# Tuning an antibody Fv against Spt5

The target, transcription elongation factor Spt5 from the TACK group (possibly a single domain): MEMSPYFAVRTTAGQEKSTALLIHARCISKSLPIKAIISPDEVRGFIFIEADSLHLVEQAVIGIKHVKGWVPGKVNPDEIETFLIPKSPLEGLNIGDIVEIISGPFRGMKGKVTRIDHSKEEVTLELLEAAYTLPITVHGDSIKKIVK

The starting antibody Fv: VH: QVQLLESGGKLVKPGGSLRLSCAASGFTFNKYGMIWIRQAPGKGLEWISYINRRGTKTIYADSLMGRFTISRDNAKNSLYLQMNSLRTEDTAVYYCARGHLLGLVLGGGGGPFDHWGQGTLVTVSS VL: DIVMTQSPLSLPVTPGEPASISCRSSQSLQLSPGINALEWYLQKPGQSPQLLIYLADDRASGVPDRFSGSGSGTDFTLKISRVEAEDAGVYYCMQSRQKTRTFGGGTKVEIK

Predicted structure:
Amino acid sequence: MEMSPYFAVRTTAGQEKSTALLIHARCISKSLPIKAIISPDEVRGFIFIEADSLHLVEQAVIGIKHVKGWVPGKVNPDEIETFLIPKSPLEGLNIGDIVEIISGPFRGMKGKVTRIDHSKEEVTLELLEAAYTLPITVHGDSIKKIVK
Amino acid sequence: QVQLLESGGKLVKPGGSLRLSCAASGFTFNKYGMIWIRQAPGKGLEWISYINRRGTKTIYADSLMGRFTISRDNAKNSLYLQMNSLRTEDTAVYYCARGHLLGLVLGGGGGPFDHWGQGTLVTVSS
Amino acid sequence: DIVMTQSPLSLPVTPGEPASISCRSSQSLQLSPGINALEWYLQKPGQSPQLLIYLADDRASGVPDRFSGSGSGTDFTLKISRVEAEDAGVYYCMQSRQKTRTFGGGTKVEIK
Repeated sequence: MEMSPYFAVRTTAGQEKSTALLIHARCISKSLPIKAIISPDEVRGFIFIEADSLHLVEQAVIGIKHVKGWVPGKVNPDEIETFLIPKSPLEGLNIGDIVEIISGPFRGMKGKVTRIDHSKEEVTLELLEAAYTLPITVHGDSIKKIVK
Repeated sequence: QVQLLESGGKLVKPGGSLRLSCAASGFTFNKYGMIWIRQAPGKGLEWISYINRRGTKTIYADSLMGRFTISRDNAKNSLYLQMNSLRTEDTAVYYCARGHLLGLVLGGGGGPFDHWGQGTLVTVSS
Repeated sequence: DIVMTQSPLSLPVTPGEPASISCRSSQSLQLSPGINALEWYLQKPGQSPQLLIYLADDRASGVPDRFSGSGSGTDFTLKISRVEAEDAGVYYCMQSRQKTRTFGGGTKVEIK
């Protein structure tokens, strides 16, 4: 039993979702056994289609508005898993950033990031408003970055 | 904010060994392939090596002749380059870079290098 | 390996004027119609390189629209419609058609 491959389809940038909807509608109308259509925000100008063969993908996309072509060959399976990984709440966060605590007992307080632990998804903060002698550590889901 | 910081560059004698590190922050490190690129003083850019997000696949420039090993530790958000049998020709600034996820369509060597570190200087001299 | 050849090697430009840089590959970089595995990078003086263009004609995030890429197959061009002082630096093309990436030799853009 083998996993179905993914194929890359180039679209007009900014039209990924509308193109995916048109392809979906065709697949329903023609009963094409397409298994999934992925429109990742991280990869503009492309959508990815899970199907048993390139021929099925061609049938699904030929003549669809905003389709600019497709890449022959299967997408690397290791790379596809990237789209299934949830974004870390720590993404975009750096030491020295100012954040607000949005849940838990310290809700509403602001702090400066002093340490980031990616494996535990935790952040250590130096609170800006209080004369605290000890740093506090919170989960990344309990903070949000505020404008500088 | 994606940040990449190389370290470990120093003066080394020919035949010596050196290990470079690249500390990553501001993004989910284990989601991305990583790359080493070097630039000899006054010269152009030279791609060296790629490692996929899991560390299970590596690619090297032929010019390295098996002397360098790329590795990563996803628990520590760190990328490494082990350099052995160093030659004067290896003198360069070494950059780590992140592969854009578009690498899916670009032949398996990582995507465009969308973020680069500041570089670390390796000097190989007697 | 695919050899990447850039021209010119040095390009003095007056601010406000256009600039054009050529990149030629020894083999086709076309993956499929409309998809070419070519990238452009800029290295400003004293800085690390930054991505400008990928897939021959797509601008990277934050890159001003005065930069545009074009070409297909083996011949590619980077154009700056109206050069600004901060555009000074060395421009490199790079092929990503093969797993082993190769850069062009660079084009130094100097502001007169």

The target site combines a hydrophobic patch (V43, F46, F48, V75), an acidic helix (D78, E79, E81), basic R10 and K68, and the W70–P72 stretch. Numbering is sequential along each chain, not by an antibody scheme. All structures and effects on binding here are predicted, not measured.

## 1. Light-chain L31Y/S32L

What do two bulkier side chains do in CDR-L1? The variant comes out far behind the start in the prediction. Originally, light-chain L31 grazes target P72 and light-chain S32 hydrogen-bonds to the target W70 backbone. Leucine cannot make that bond, but the variant has no reliable docking position, so the cause stays open.

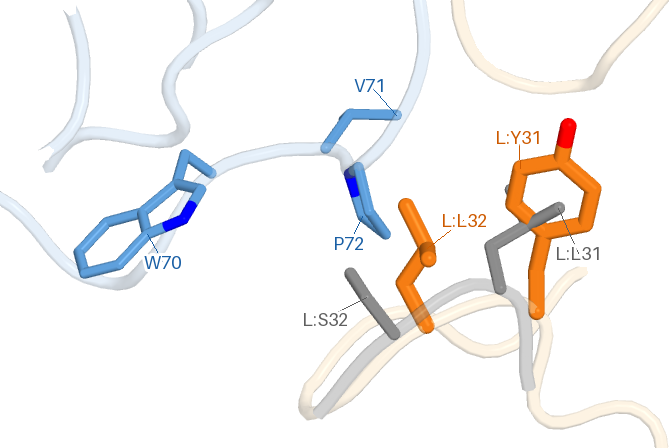
Light-chain L31Y/S32L near target W70, V71 and P72, with old side chains gray, new ones orange and target residues blue. The close-ups each come from a single predicted structure, whose polar contacts are dashed; the description keeps to bonds found in a majority of the models.

## 2. Heavy-chain K57E with light-chain S32R

How does a charge reversal in CDR-H2 combine with arginine in CDR-L1? The prediction puts this pair far behind, again with no dependable placement. Heavy-chain K57 has no lasting contact to lose, so suspicion falls on replacing the small, hydrogen-bonding serine, though neither mutation is isolated.

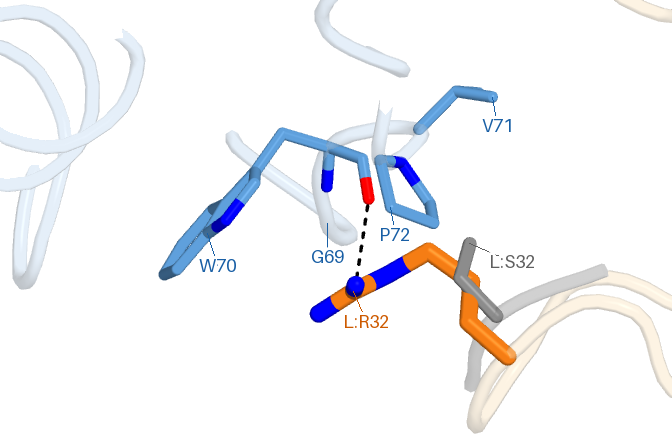
Light-chain S32R near target G69, W70, V71 and P72.

## 3. Light-chain G34D

What if a CDR-L1 glycine becomes acidic? It comes out about level in the prediction, and the start remains the running best. Both residues hydrogen-bond to target R10 through their own backbone, and the added carboxylate forms no salt bridge.

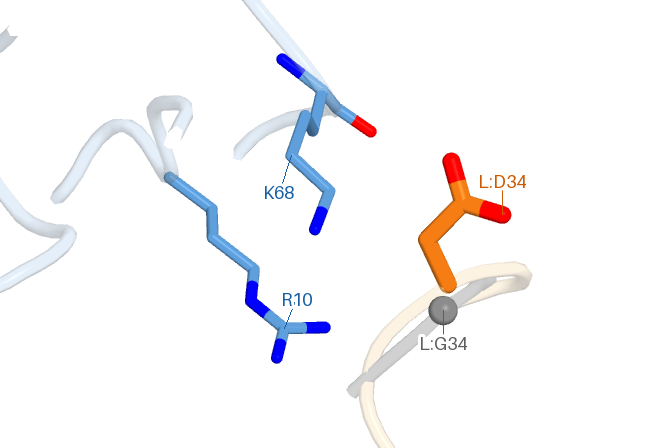
Light-chain G34D near target R10 and K68.

## 4. Heavy-chain N30I with light-chain D58R

What about isoleucine in CDR-H1 and a charge reversal in CDR-L2? The prediction is essentially unchanged, and neither is kept. Heavy-chain position 30 only brushes target I85 either way. Light-chain D58 forms a salt bridge with target R10; arginine puts a like charge there instead, but hydrogen-bonds to the target R44 backbone, which may compensate.

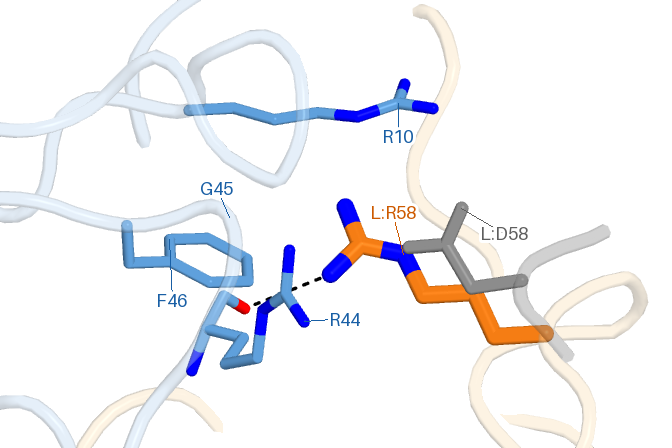
Light-chain D58R near target R10, R44, G45 and F46.

## 5. Light-chain L31Y/P33N

How does tyrosine in CDR-L1 fare alongside a proline replacement? This variant falls far behind in the prediction and cannot be placed with confidence. Light-chain L31 and P33 only skim target P72 and K68, respectively, so lost contacts explain little. Tyrosine may crowd the site, or removing proline may loosen the loop.

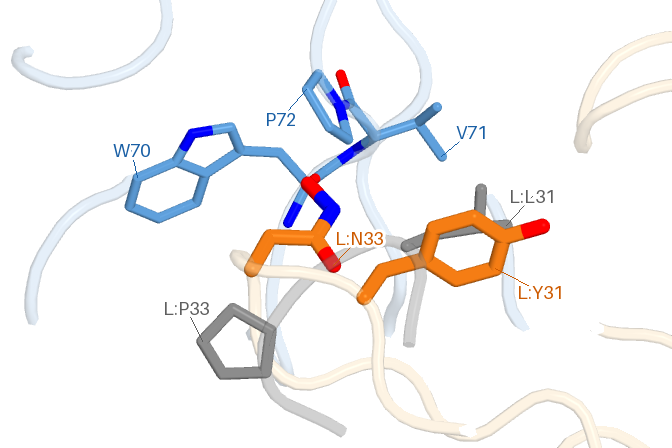
Light-chain L31Y/P33N near target W70, V71 and P72.

## 6. Heavy-chain H100R/L104G

What happens when CDR-H3 gains an arginine and loses a leucine? The variant comes out ahead in the prediction and becomes the running best. Heavy-chain H100 only grazes target E42, whereas the longer arginine hydrogen-bonds to the target R44 backbone. Glycine gives up the leucine's packing against target F48, V75, E79 and F83, retaining just a brush with E79. The new bond or a freer loop may outweigh that loss.

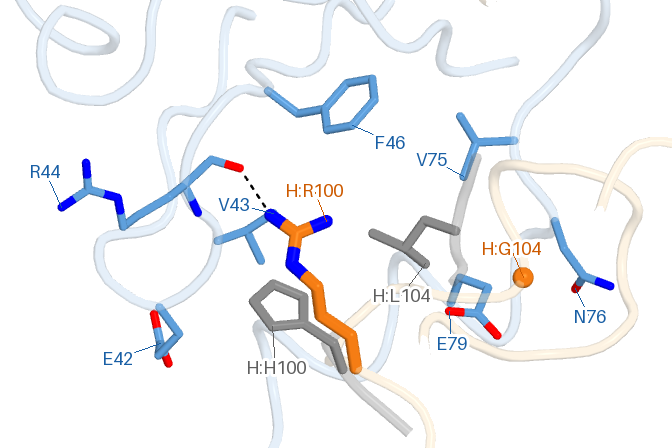
Heavy-chain H100R/L104G near target E42, V43, R44, F46, V75 and E79.

## 7. Heavy-chain R54K with light-chain D58E

Do two charge-preserving swaps, in CDR-H2 and CDR-L2, matter? Together they move ahead in the prediction, and both carry forward. Heavy-chain K54 keeps the arginine's salt bridges to target D78 and E81, while light-chain E58 keeps those the aspartate now makes with target R10 and K68. Heavy-chain K31 regains packing on target T82, but such similar contacts do not clearly explain the gain.

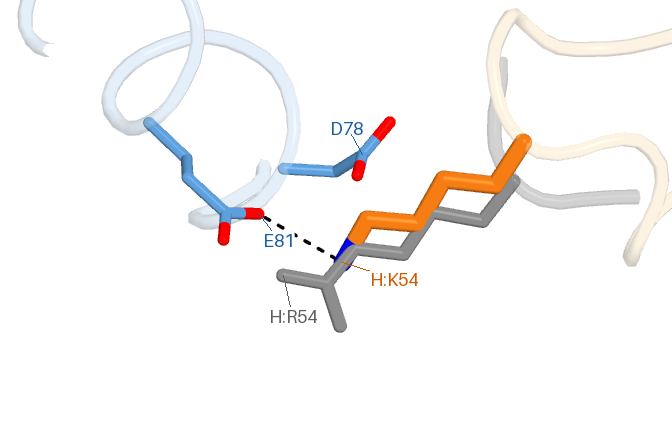
Heavy-chain R54K near target D78 and E81.

## 8. Heavy-chain L102Y

What does an aromatic ring do in CDR-H3? The prediction places it ahead, making it the running best. Heavy-chain L102 by now only skims target V43, whereas tyrosine nestles against target A8, V43, F46, F48, V75 and E79. Its broad ring suits this largely hydrophobic patch and probably fills space vacated by heavy-chain L104. Heavy-chain L106 also settles against target G73.

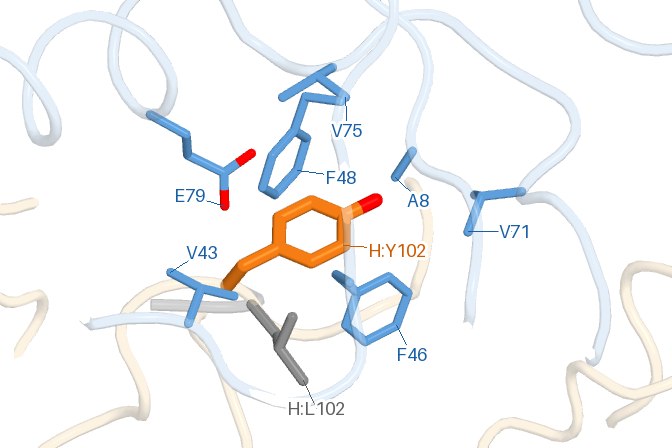
Heavy-chain L102Y near target A8, V43, F46, F48, V75 and E79.

## 9. Light-chain D57N

What if a CDR-L2 aspartate becomes its amide? It lands far behind the running best in the prediction. The salt bridge to target R10 becomes a hydrogen bond, and heavy-chain L106 leaves target G73. Asparagine has nearly the same shape, so the missing charge is the likely cause.

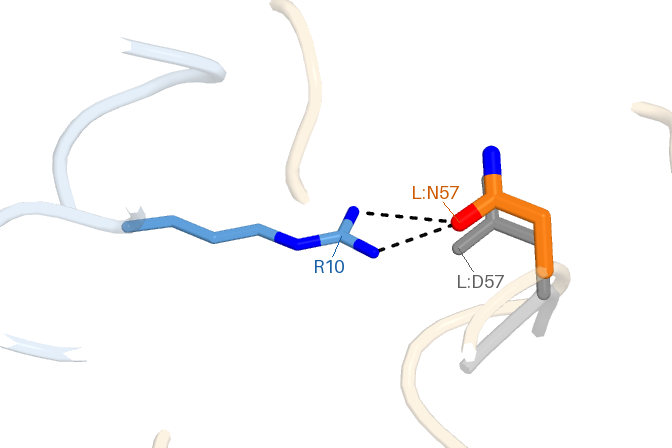
Light-chain D57N beside target R10.

## 10. Heavy-chain R100M/L101V

How do methionine and valine fare in CDR-H3? They come out far behind in the prediction. Methionine cannot make the arginine's hydrogen bond to the target R44 backbone and finds no steady partner. The shorter valine trades packing on target E42 for glancing contact with target V43, T82 and F83. Either loss could be responsible.

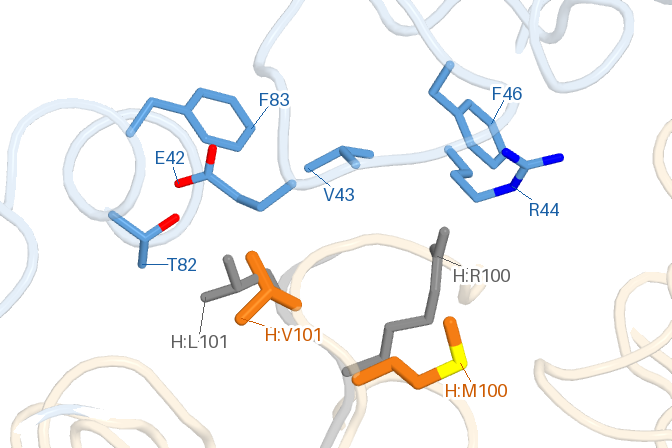
Heavy-chain R100M/L101V near target E42, V43, R44, T82 and F83.

## 11. Light-chain D57S

And serine at this CDR-L2 position? The prediction leaves it far behind. Like asparagine, it hydrogen-bonds to target R10 without forming a salt bridge. Two neutral replacements with the same outcome suggest that the negative charge itself matters.

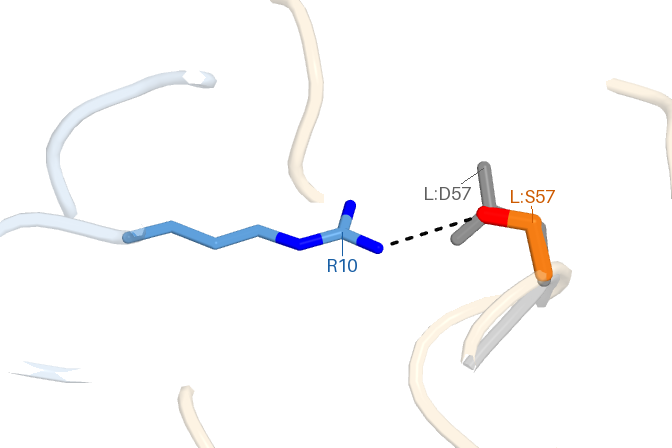
Light-chain D57S beside target R10.

## 12. Light-chain S32Q

What does a longer polar side chain do in CDR-L1? It comes out behind in the prediction. Glutamine still rests against target P72 but loses the serine's bond to the target W70 backbone, and light-chain I35 loses its packing on target V71. A short hydroxyl seems to fit best, consistent with the leucine and arginine variants.

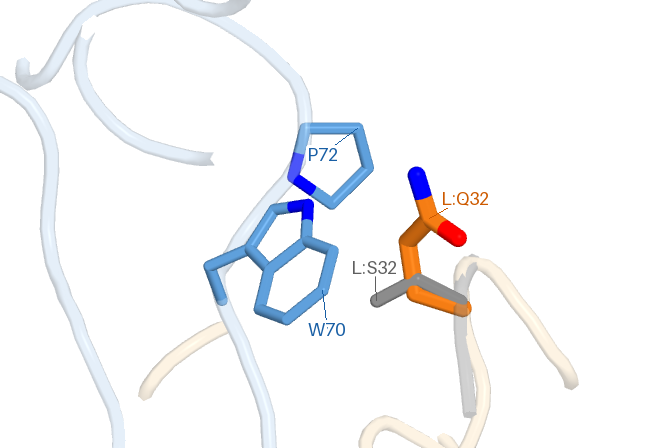
Light-chain S32Q near target W70 and P72.

## 13. Heavy-chain T28Q/Y102H

What follows from glutamine in CDR-H1 and histidine in CDR-H3? The variant drops far behind in the prediction. Glutamine exchanges the threonine's hydrogen bond to target E91 for one to the target P86 backbone, plus packing on target S88. Histidine, smaller and more polar than tyrosine, only grazes target V43, F48 and E79, and heavy-chain R100 and L106 also lose contacts. Poorer filling of the patch is a plausible cause, though it is not isolated.

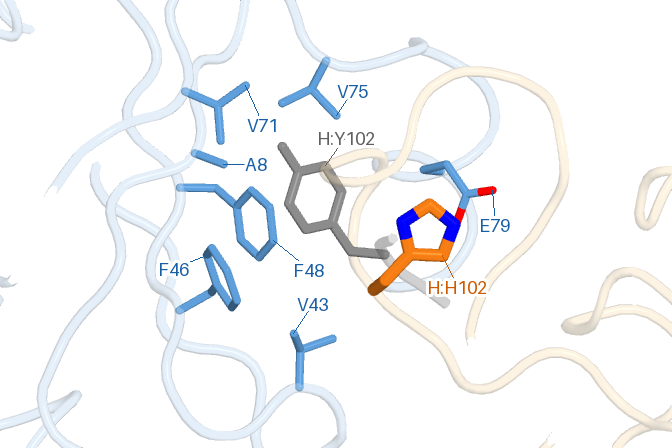
Heavy-chain Y102H near target A8, V43, F46, F48, V75 and E79.

## 14. Light-chain L31S/G34R

What if one CDR-L1 residue shrinks while another grows? The pair comes out behind in the prediction. Serine merely brushes target P72, against which light-chain L31 now packs. Arginine retains the backbone bond to target R10 and leans on the like-charged target K68, while light-chain I35 leaves target V71. Thinner packing and charge repulsion may both contribute.

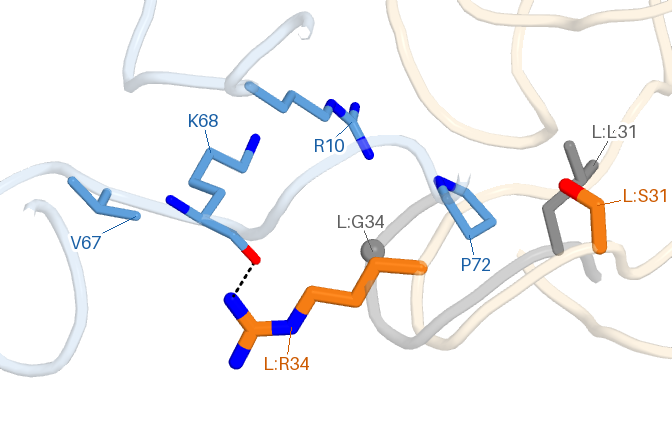
Light-chain L31S/G34R near target R10, V67, K68 and P72.

## What the target wants

The overall best is variant 8, carrying heavy-chain R54K/H100R/L102Y/L104G and light-chain D58E. It comes out far ahead of the start in the prediction, with a moderately confident interface.

Its sequence: VH: QVQLLESGGKLVKPGGSLRLSCAASGFTFNKYGMIWIRQAPGKGLEWISYINRKGTKTIYADSLMGRFTISRDNAKNSLYLQMNSLRTEDTAVYYCARGRLYGGVLGGGGGPFDHWGQGTLVTVSS VL: DIVMTQSPLSLPVTPGEPASISCRSSQSLQLSPGINALEWYLQKPGQSPQLLIYLADERASGVPDRFSGSGSGTDFTLKISRVEAEDAGVYYCMQSRQKTRTFGGGTKVEIK

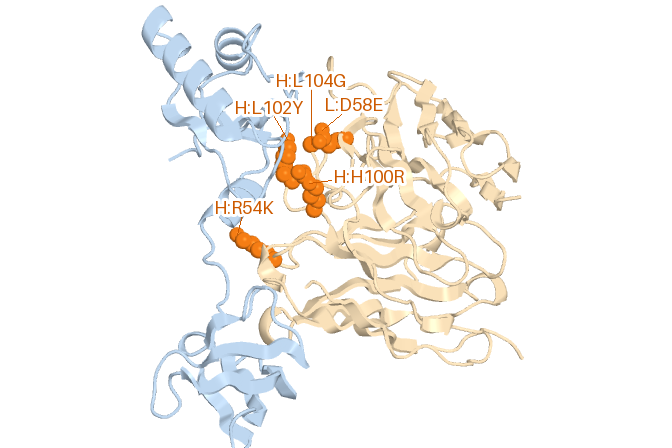
The final complex, with the target pale blue, the binder pale orange and mutated side chains as orange spheres.

In the heavy chain, the predictions favor a large aromatic at 102 filling the patch around target F46 and F48, and arginine at 100 reaching the target R44 backbone, both alongside glycine at 104. Basic residues at heavy-chain 53 and 54 complement target D78 and E81.

In the light chain, they favor an acid at 57 facing target R10, serine at 32 for the target W70 backbone, and leucine at 31 against target P72. Light-chain 58 appears more tolerant, with glutamate in the best design.

The predictions argue against neutralizing light-chain D57 or enlarging light-chain S32 and, less directly, against shrinking heavy-chain Y102 or removing the heavy-chain R100 hydrogen bond.